Mutations in a minibinder against a sigma factor

The target was a sigma factor, or possibly one domain of it: MFNKTKEEIKEVENILEGYGDLVEDIELIKDKIEELEEEYRGCGAIGYEETSGVTNKFNSSVENEIMVKENRKRELISKLRECERLKKRIDKAVNSLTGVDREVIELKYINKRLIGWKEIAYTVDYSESHCRKRIKPRALKHMIKFILY

The starting minibinder was: MSDEEIVRAAAERSAAVFERLGLDGDITFEDIVEAAREALEALRRGDGRDPDSYAEFVEEYSKRNPNLKVSILFAIARIVVREAEKQ

Predicted complex (target, then binder):
């Protein structure tokens, strides 16, 4: 039987390793939604006015484009909400940490800098082994309830 | 890392992001590579790495390449900065 807590610690760490990508995904999704909304407002002045003939084919093509854009916007909003919920759980978990535990987690997983355990250890004034083998697993264990449950 | 290695890494990462988010539509990998290369050249020309240094690049590049929307170009540029900073 596997140690459930060790598996949960690994899962939390995997999620945290994706934090930078999560933040970037949120920014890109927001930008794309704004772009689609601006395109819609630009099209909103186009009326379906009958001219000297039947324009049903043209009107149907415009309606299809509007429907495709609205469906894409809905999908992006749904994805955005999913990403924002996960980010909120991570942020709450980090904010629940104090002292060196919070500092190590922030330096390793949250800040956009790529730094190694040696640099983290110098920053927090502990040994690399202590940071990696004591502080990290202790902090990750604390975060389990916020991120996984 | 050489500039070409930065460009390729940024393009590969950008393509993965666009695929994951369903934003890869009509954008080819070569479109991403060329945009990343020009974004890196813009980075090398500008002092500092703030958003304003890329606003001019994005505006000018999108005029030349209308299939690459502003949001896509900003994403590529941000990824180029990250890859260049790994050096």
């Amino acid at each position: 039987m596997f140690n459930k807590t060790k598996e949960e610690i690994k899962e939390v760490e995997n999620i945290l390793e994706g934090y930078g990508d999560l933040v970037e995904d949120i920014e890109l999704i927001k930008d794309k939604i704004e772009e689609l909304e601006e395109e819609y407002r630009g099209c909103g002045a186009i009326g379906y006015e009958e001219t000297s003939g039947v324009t049903n084919k043209f009107n149907s093509s415009v309606e299809n484009e509007i429907m495709v854009k609205e469906n894409r916007k809905r999908e992006l909003i749904s994805k955005l909400r999913e990403c924002e919920r996960l980010k909120k759980r991570i942020d709450k978990a980090v904010n629940s940490l104090t002292g060196v535990d919070r500092e190590v987690i922030e330096l390793k997983y949250i800040n956009k800098r790529l730094i190694g355990w040696k640099e983290i250890a110098y920053t927090v004034d502990y040994s690399e082994s202590h940071c990696r083998k004591r502080i990290k697993p202790r902090a990750l264990k604390h975060m389990i309830k916020f991120i996984l449950y | 890392m050489s500039d070409e290695e930065i460009v390729r890494a940024a393009a590969e990462r950008s393509a993965a992001v666009f695929e994951r988010l369903g934003l890869d539509g009509d954008i080819t990998f070569e479109d991403i590579v060329e945009a990343a290369r020009e974004a890196l050249e813009a980075l090398r020309r500008g002092d500092g790495r703030d958003p304003d240094s890329y606003a001019e690049f994005v505006e000018e590049y999108s005029k030349r390449n209308p299939n690459l929307k502003v949001s896509i170009l900003f994403a590529i540029a941000r990824i180029v900065v990250r890859e260049a900073e790994k050096q």

Nothing was measured in a lab; every structure and outcome here was predicted by computation.

The first variant was A75W/R78H/R82N, all in binder helix 4. A75 had rested against target L28, while R78 formed salt bridges with target E27 and D31, and R82 with target E24. The change was predicted to be strongly unfavorable, and the starting design remained the running best. No reliable complex emerged. Tryptophan may have crowded target L28 while the other mutations removed positive charge facing an acidic surface.

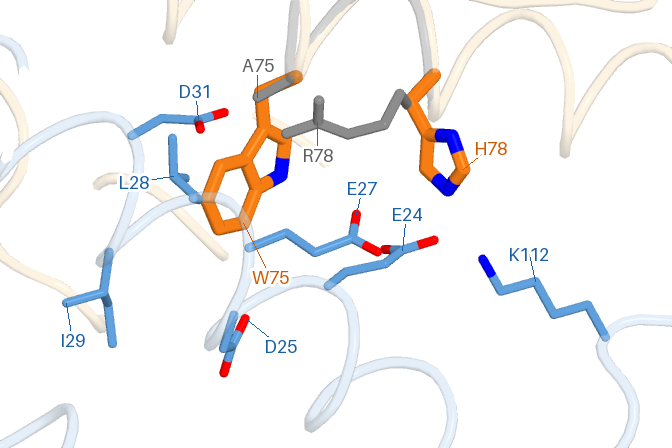
R78H and A75W are overlaid on the earlier pose near target E27, L28 and D31, with old side chains gray, new ones orange and target residues blue. Throughout, dashed lines are the polar contacts of just the one model drawn; the text goes by what most predictions agree on, which may be fewer bonds.

V70S/Q87I changed a helix 4 valine whose backbone hydrogen-bonded to target E35, and the terminal glutamine, which had no lasting contact. Predicted binding surpassed that of the running best, and both mutations were kept. S70 only grazed target E35, I87 found no steady partner, and binder G22 lost its backbone hydrogen bond to target R72. These contacts did not explain the gain.

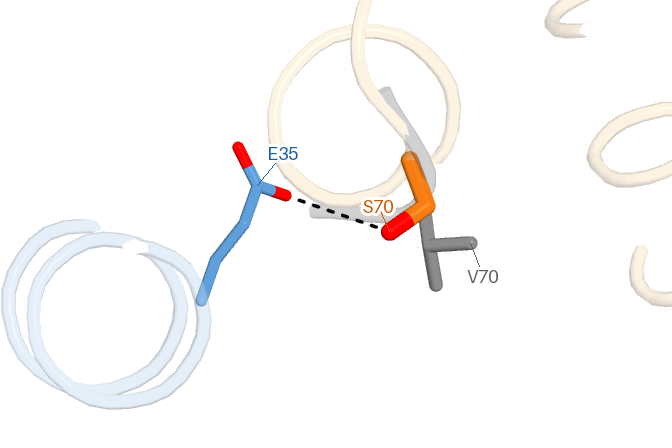
V70S is shown beside target E35.

In I6V/K69P/S71R, I6 had no regular partner, loop residue K69 lay against target E35 and paired with E39, and S71 touched target D31 and hydrogen-bonded to E35. Binding after these mutations was predicted to fall sharply. The binder could not be placed with confidence. Proline removed a positive charge, and arginine may have been too large for the serine's site.

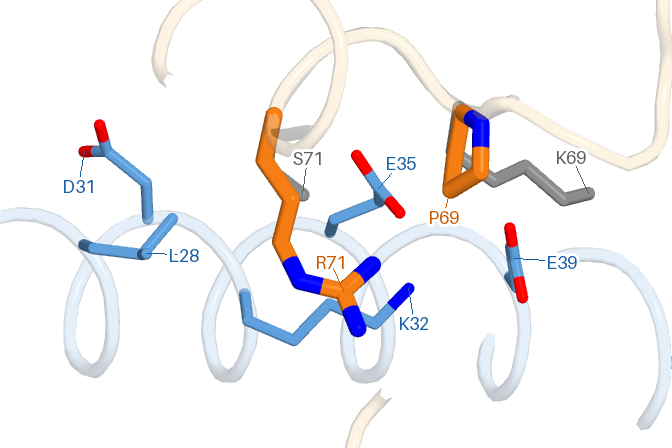
S71R and K69P are overlaid on the earlier pose near target D31, E35 and E39.

L21N/S71E/R78N replaced that same serine, a helix 1 leucine lying against target D25, L28, I29 and K79, and an arginine now only brushing target L28 and D31. In predicted binding, this was a large step backward. No dependable pose resulted. Likely costs included lost hydrophobic packing and a new negative charge beside target D31 and E35.

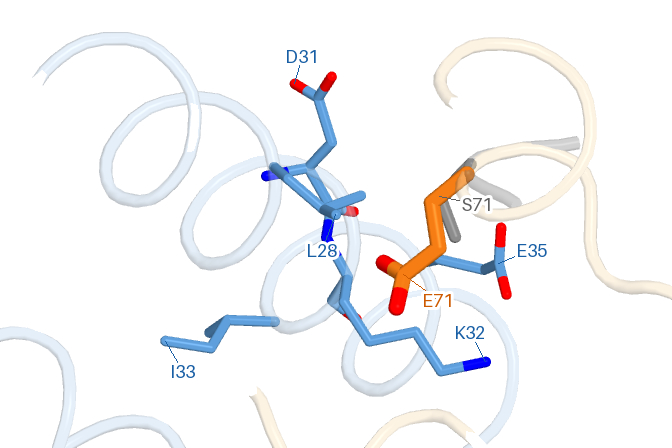
S71E is overlaid on the earlier pose near target D31, K32 and E35.

Before R13K/S70R/R78K, R13 formed a salt bridge with target D21, while S70 and R78 made only glancing contacts. The prediction was for a better binder, and this variant became the running best. K13 lost the bridge, the R70 backbone hydrogen-bonded to target E35, and K78 paired with target E24 and E27. The helix 4 gains perhaps outweighed the loss on helix 1.

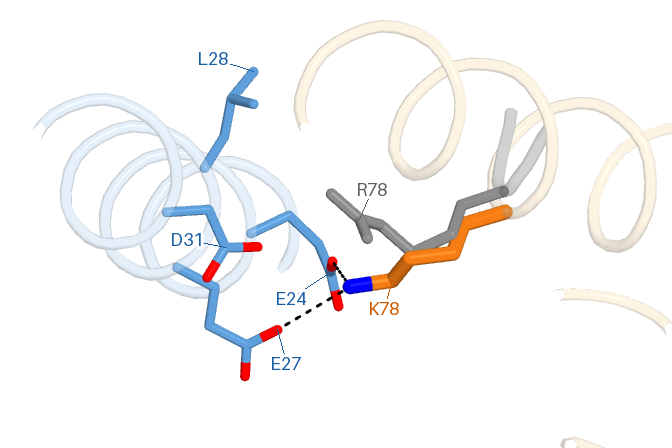
R78K is shown with target E24, E27 and D31.

K13R/K78R reverted the unengaged K13 and the K78 that bridged target E24 and E27. The variant showed reduced binding in the prediction, although R13 regained target D21 and R78 paired with target E27 and D31. The contacts offered no clear reason, but S70R alone evidently did not account for the whole preceding gain.

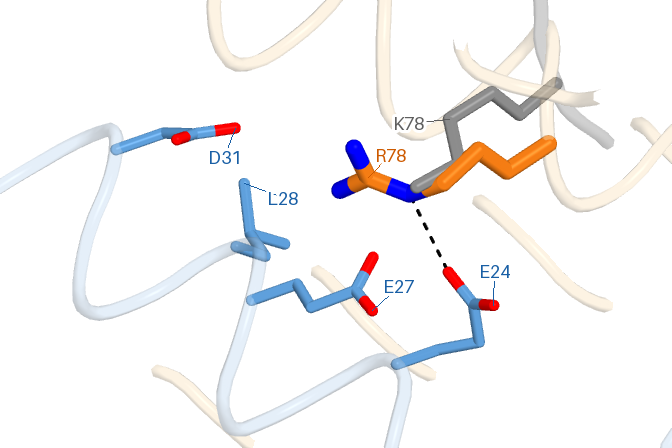
K78R is shown with target E24, E27 and D31.

R20K/K69Q/K78E altered residues that formed salt bridges with the target: R20 with D25, K69 with E39, and K78 with E24 and E27. The computed effect was highly unfavorable, with no trustworthy pose. Neutralizing position 69 and reversing the charge at 78 probably undermined attraction to the acidic target helix.

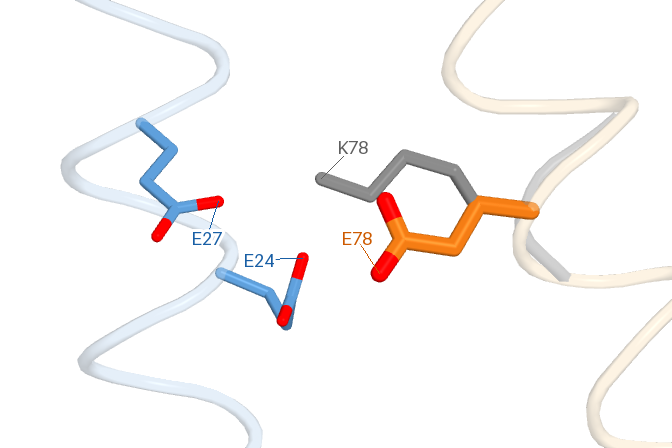
K78E is overlaid on the earlier pose near target E24 and E27.

R70S/K78R replaced R70, whose backbone bonded to target E35, and again the lysine paired with target E24 and E27. Modelled binding trailed that of the running best. S70 kept the backbone bond, which needs no particular side chain, while R78 bridged only target D31. Poorer charge pairing may have been responsible.

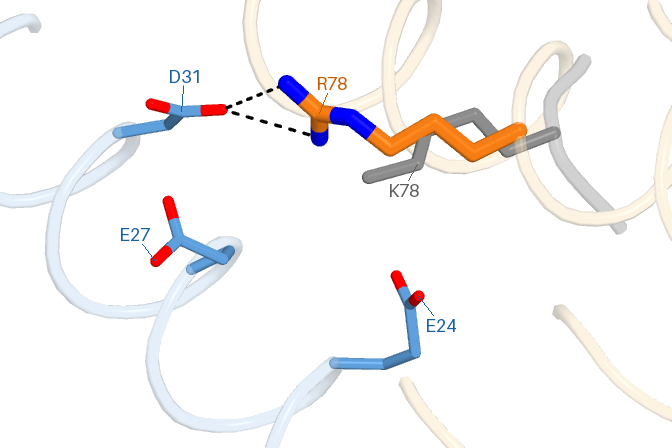
K78R is drawn beside target E24, E27 and D31.

V17L/R20N/K69H changed a helix 1 valine that just reached target D25 and L28, together with the residues bridging target D25 and E39. Binding after these mutations was predicted to be far weaker, and the binder's placement was uncertain. Removing two positive charges was a plausible cause, though the three mutations could not be judged separately.

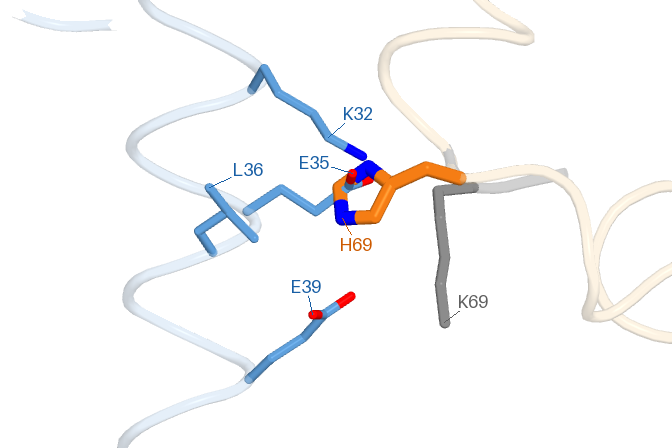
K69H is overlaid on the earlier pose near target K32, E35 and E39.

K69P/R70S/K78R repeated the R70S/K78R pair and also replaced the lysine contacting target E35 and E39. In terms of predicted binding, it was a major step back from the running best. P69 merely skimmed target K32 and E35, S70 grazed target E35, and R78 bridged target E24 and D31. Only K69P distinguished this variant from R70S/K78R, suggesting that the lost bridge to target E39, or proline's constraint on the loop, deepened the drop.

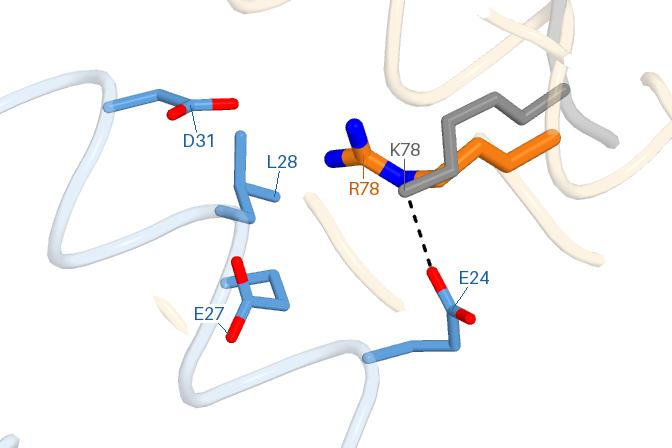
K78R is shown among target E24, E27, L28 and D31.

K13R/V17L/K78R changed the unengaged K13, the valine just reaching target D25 and L28, and the lysine bridging target E24 and E27. It was predicted to be a better binder and became the running best. L17 nestled against target E24, D25 and L28, R13 paired with target D21 and E24, and R78 with target E27 and D31. Binder R20 gained target D21 and I79 met target E24, while R70 lost its bond to target E35 and R82 left target E24. Since K13R/K78R alone had fared worse, V17L made the difference in this background, probably because the longer leucine filled space that valine left open.

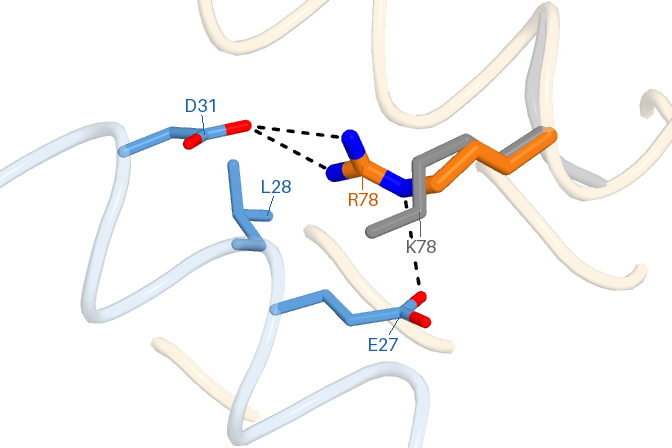
K78R is shown near target E27, L28 and D31, with the old binder laid onto the new pose.

L17R/R20Y/L23Q replaced that leucine, the arginine bridging target D21 and D25, and a loop leucine resting on target L28 and K32. The variant showed greatly reduced binding in the prediction and no credible docked arrangement. Making two hydrophobic contacts polar while giving up the R20 bridges probably left this side of the interface poorly anchored.

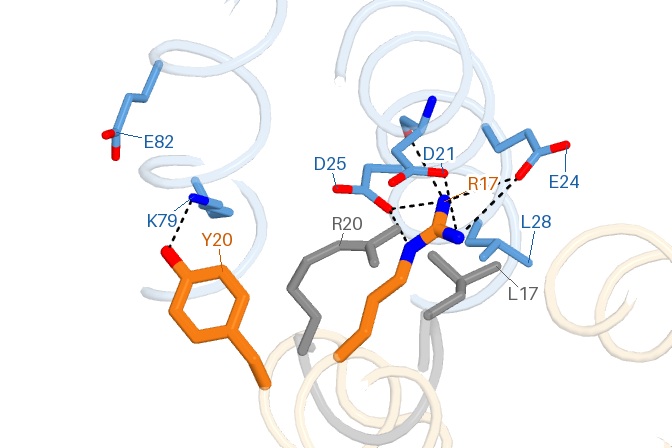
L17R and R20Y are shown with target D21, E24, D25 and L28.

R13Y/L17R altered the arginine paired with target D21 and E24 and the leucine lying against target E24, D25 and L28. The computed effect was unfavorable. Y13 hydrogen-bonded to target D21, and R17 bonded to the D21 backbone and bridged target E24 and D25. The pose shifted, adding a bridge from binder D52 to target R113 but separating F18 from target L28 and R20 from target D21. The new charge pairs apparently did not repay the lost packing and bridges.

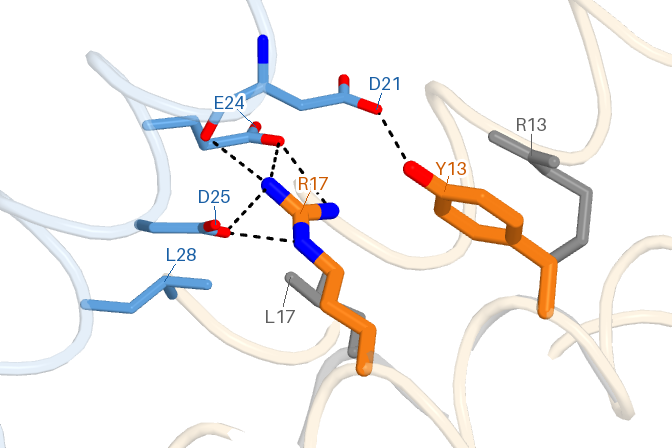
L17R and R13Y are shown near target D21, E24 and D25, with the old binder laid onto the new pose.

F18W/R70V changed a helix 1 phenylalanine resting on target L28 and an arginine now only brushing target E35. Predicted binding fell far behind that of the running best, with no reliable pose. Valine had been accommodated at position 70 in the starting design, so the bulkier tryptophan was a reasonable suspect, although the lost charge may also have mattered.

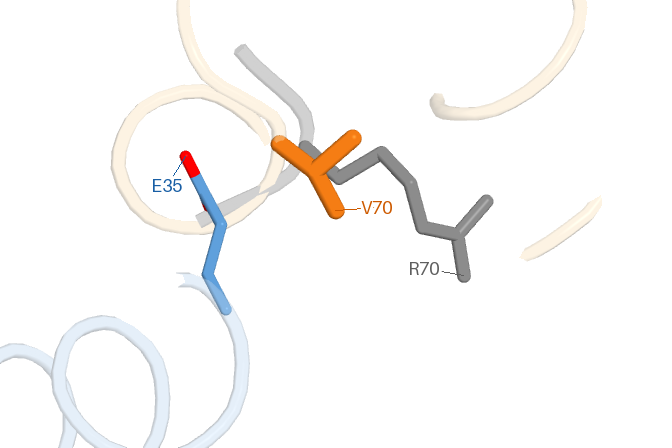
R70V is overlaid on the earlier pose beside target E35.

Before L17M/F74R/I87Q, L17 lay against target E24, D25 and L28, and F74 in helix 4 grazed target D31. I87 by now touched target R113 and L114 and made backbone hydrogen bonds with target R113 and I115. Binding after the mutations was predicted to be reduced. M17 kept the leucine's partners, R74 bridged target D31 and R78 gained target E24, but Q87 had no lasting contact. R13 also lost target E24, and R20 lost target D21. Releasing the target loop and loosening helix 1 may both have contributed.

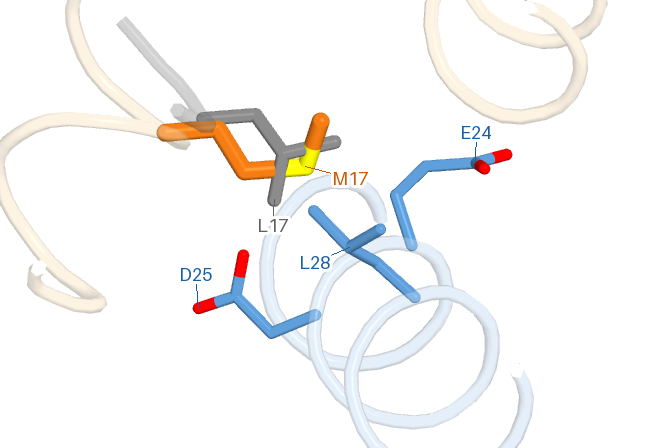
L17M is shown with target E24, D25 and L28.

L21H/F74L/E85P replaced the leucine against target D25, L28 and I29, and two helix 4 residues that lightly touched target D31 and R113, respectively. In modelled binding, this was a step backward. H21 kept its neighbors and hydrogen-bonded to target D25 and, through its backbone, R72, while L74 and P85 stayed marginal. Binder R82 moved from target E27 to G20 and E24, A75 lost target L28, and I87 lost its backbone bond to target R113. Histidine may have suited the hydrophobic patch less well, and proline may have disturbed the helix end.

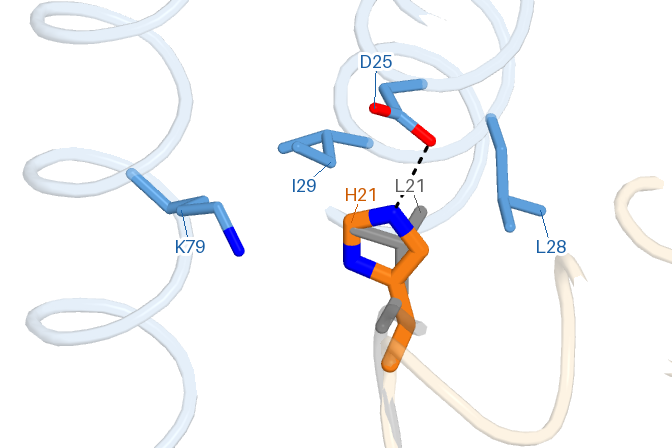
L21H is shown with target D25, L28, I29 and K79.

R20S/I87M changed the arginine bridging target D21 and D25 and the isoleucine lying along the target loop. The prediction was for a much worse binder, without a dependable pose. Serine is too short and lacks the charge to keep those bridges, which was a likely cost, though the effect of methionine was not isolated.

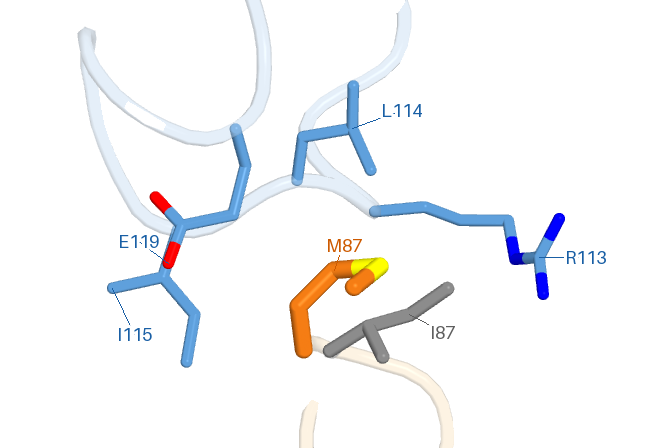
I87M is overlaid on the earlier pose near target R113, L114 and I115.

K69G/S71A/R78E altered the lysine paired with target E39, the serine bonded to target E35, and the arginine bridging target E27 and D31. The variant showed far weaker predicted binding and could not be docked convincingly. Losing a charge and a hydroxyl while placing glutamate among acidic residues probably removed attraction and added repulsion.

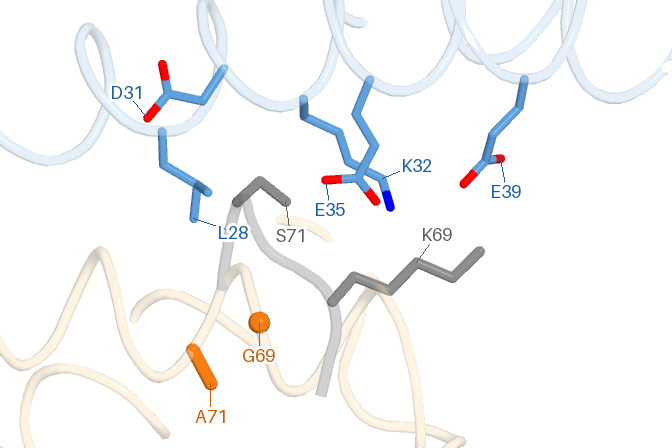
S71A and K69G are overlaid on the earlier pose near target D31, E35 and E39.

K69Q/I72L/R82E replaced the same lysine, a helix 4 isoleucine skimming target L28, and an arginine paired with target E27. The computed effect was strongly unfavorable. The binder adopted a different pose, with Q69 against target D25, E82 hydrogen-bonded to target N14, and L72 unengaged. The two positive charges had perhaps helped keep the binder in register along the target helix.

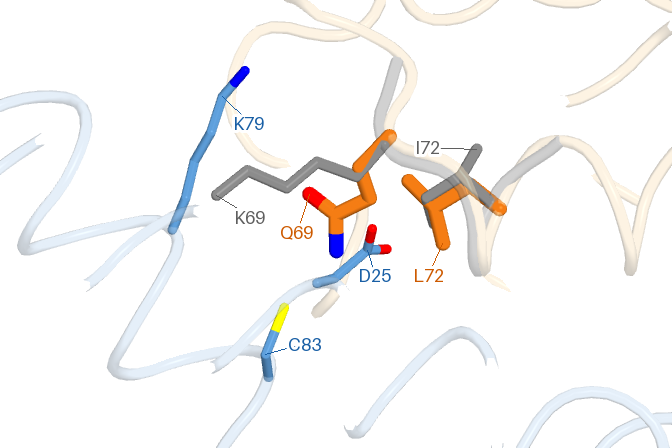
K69Q and I72L are shown near target D25, K79 and C83, with the old binder laid onto the new pose.

The overall best design came from K13R/V17L/K78R. It differed from the start by V17L/V70R/Q87I and was predicted to bind far better, with a confidently modelled interface: MSDEEIVRAAAERSAALFERLGLDGDITFEDIVEAAREALEALRRGDGRDPDSYAEFVEEYSKRNPNLKRSILFAIARIVVREAEKI

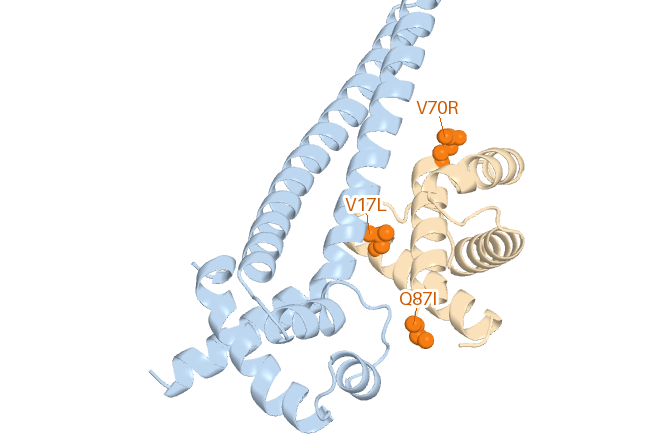
The final complex is shown with the target pale blue, the binder pale orange and side chains that differ from the start as orange spheres.

The predictions favored a binder that covered target L28 with hydrophobic side chains and met the surrounding acidic residues with positive charge. Binder L17, F18, L21, L23 and A75 supplied the packing, with leucine at 17 the best-supported single improvement. R13 and R20 paired with target D21, E24 and D25, R78 and R82 with target E27 and D31 between them, and K69 with target E39. Lysine also served at 78. The small, polar S71 fitted beside target D31 and E35, and I87 lay along the target loop from R113 to I115.

The predictions disfavored variants that removed positive charge at 20, 69, 78 or 82, put glutamate opposite the acidic helix, made the packing leucines polar, or placed tryptophan at 18 or 75. These mutations came in combinations, so their individual costs were mostly inferred. Extra salt bridges did not improve predicted binding in the variants that gave up hydrophobic packing alongside them.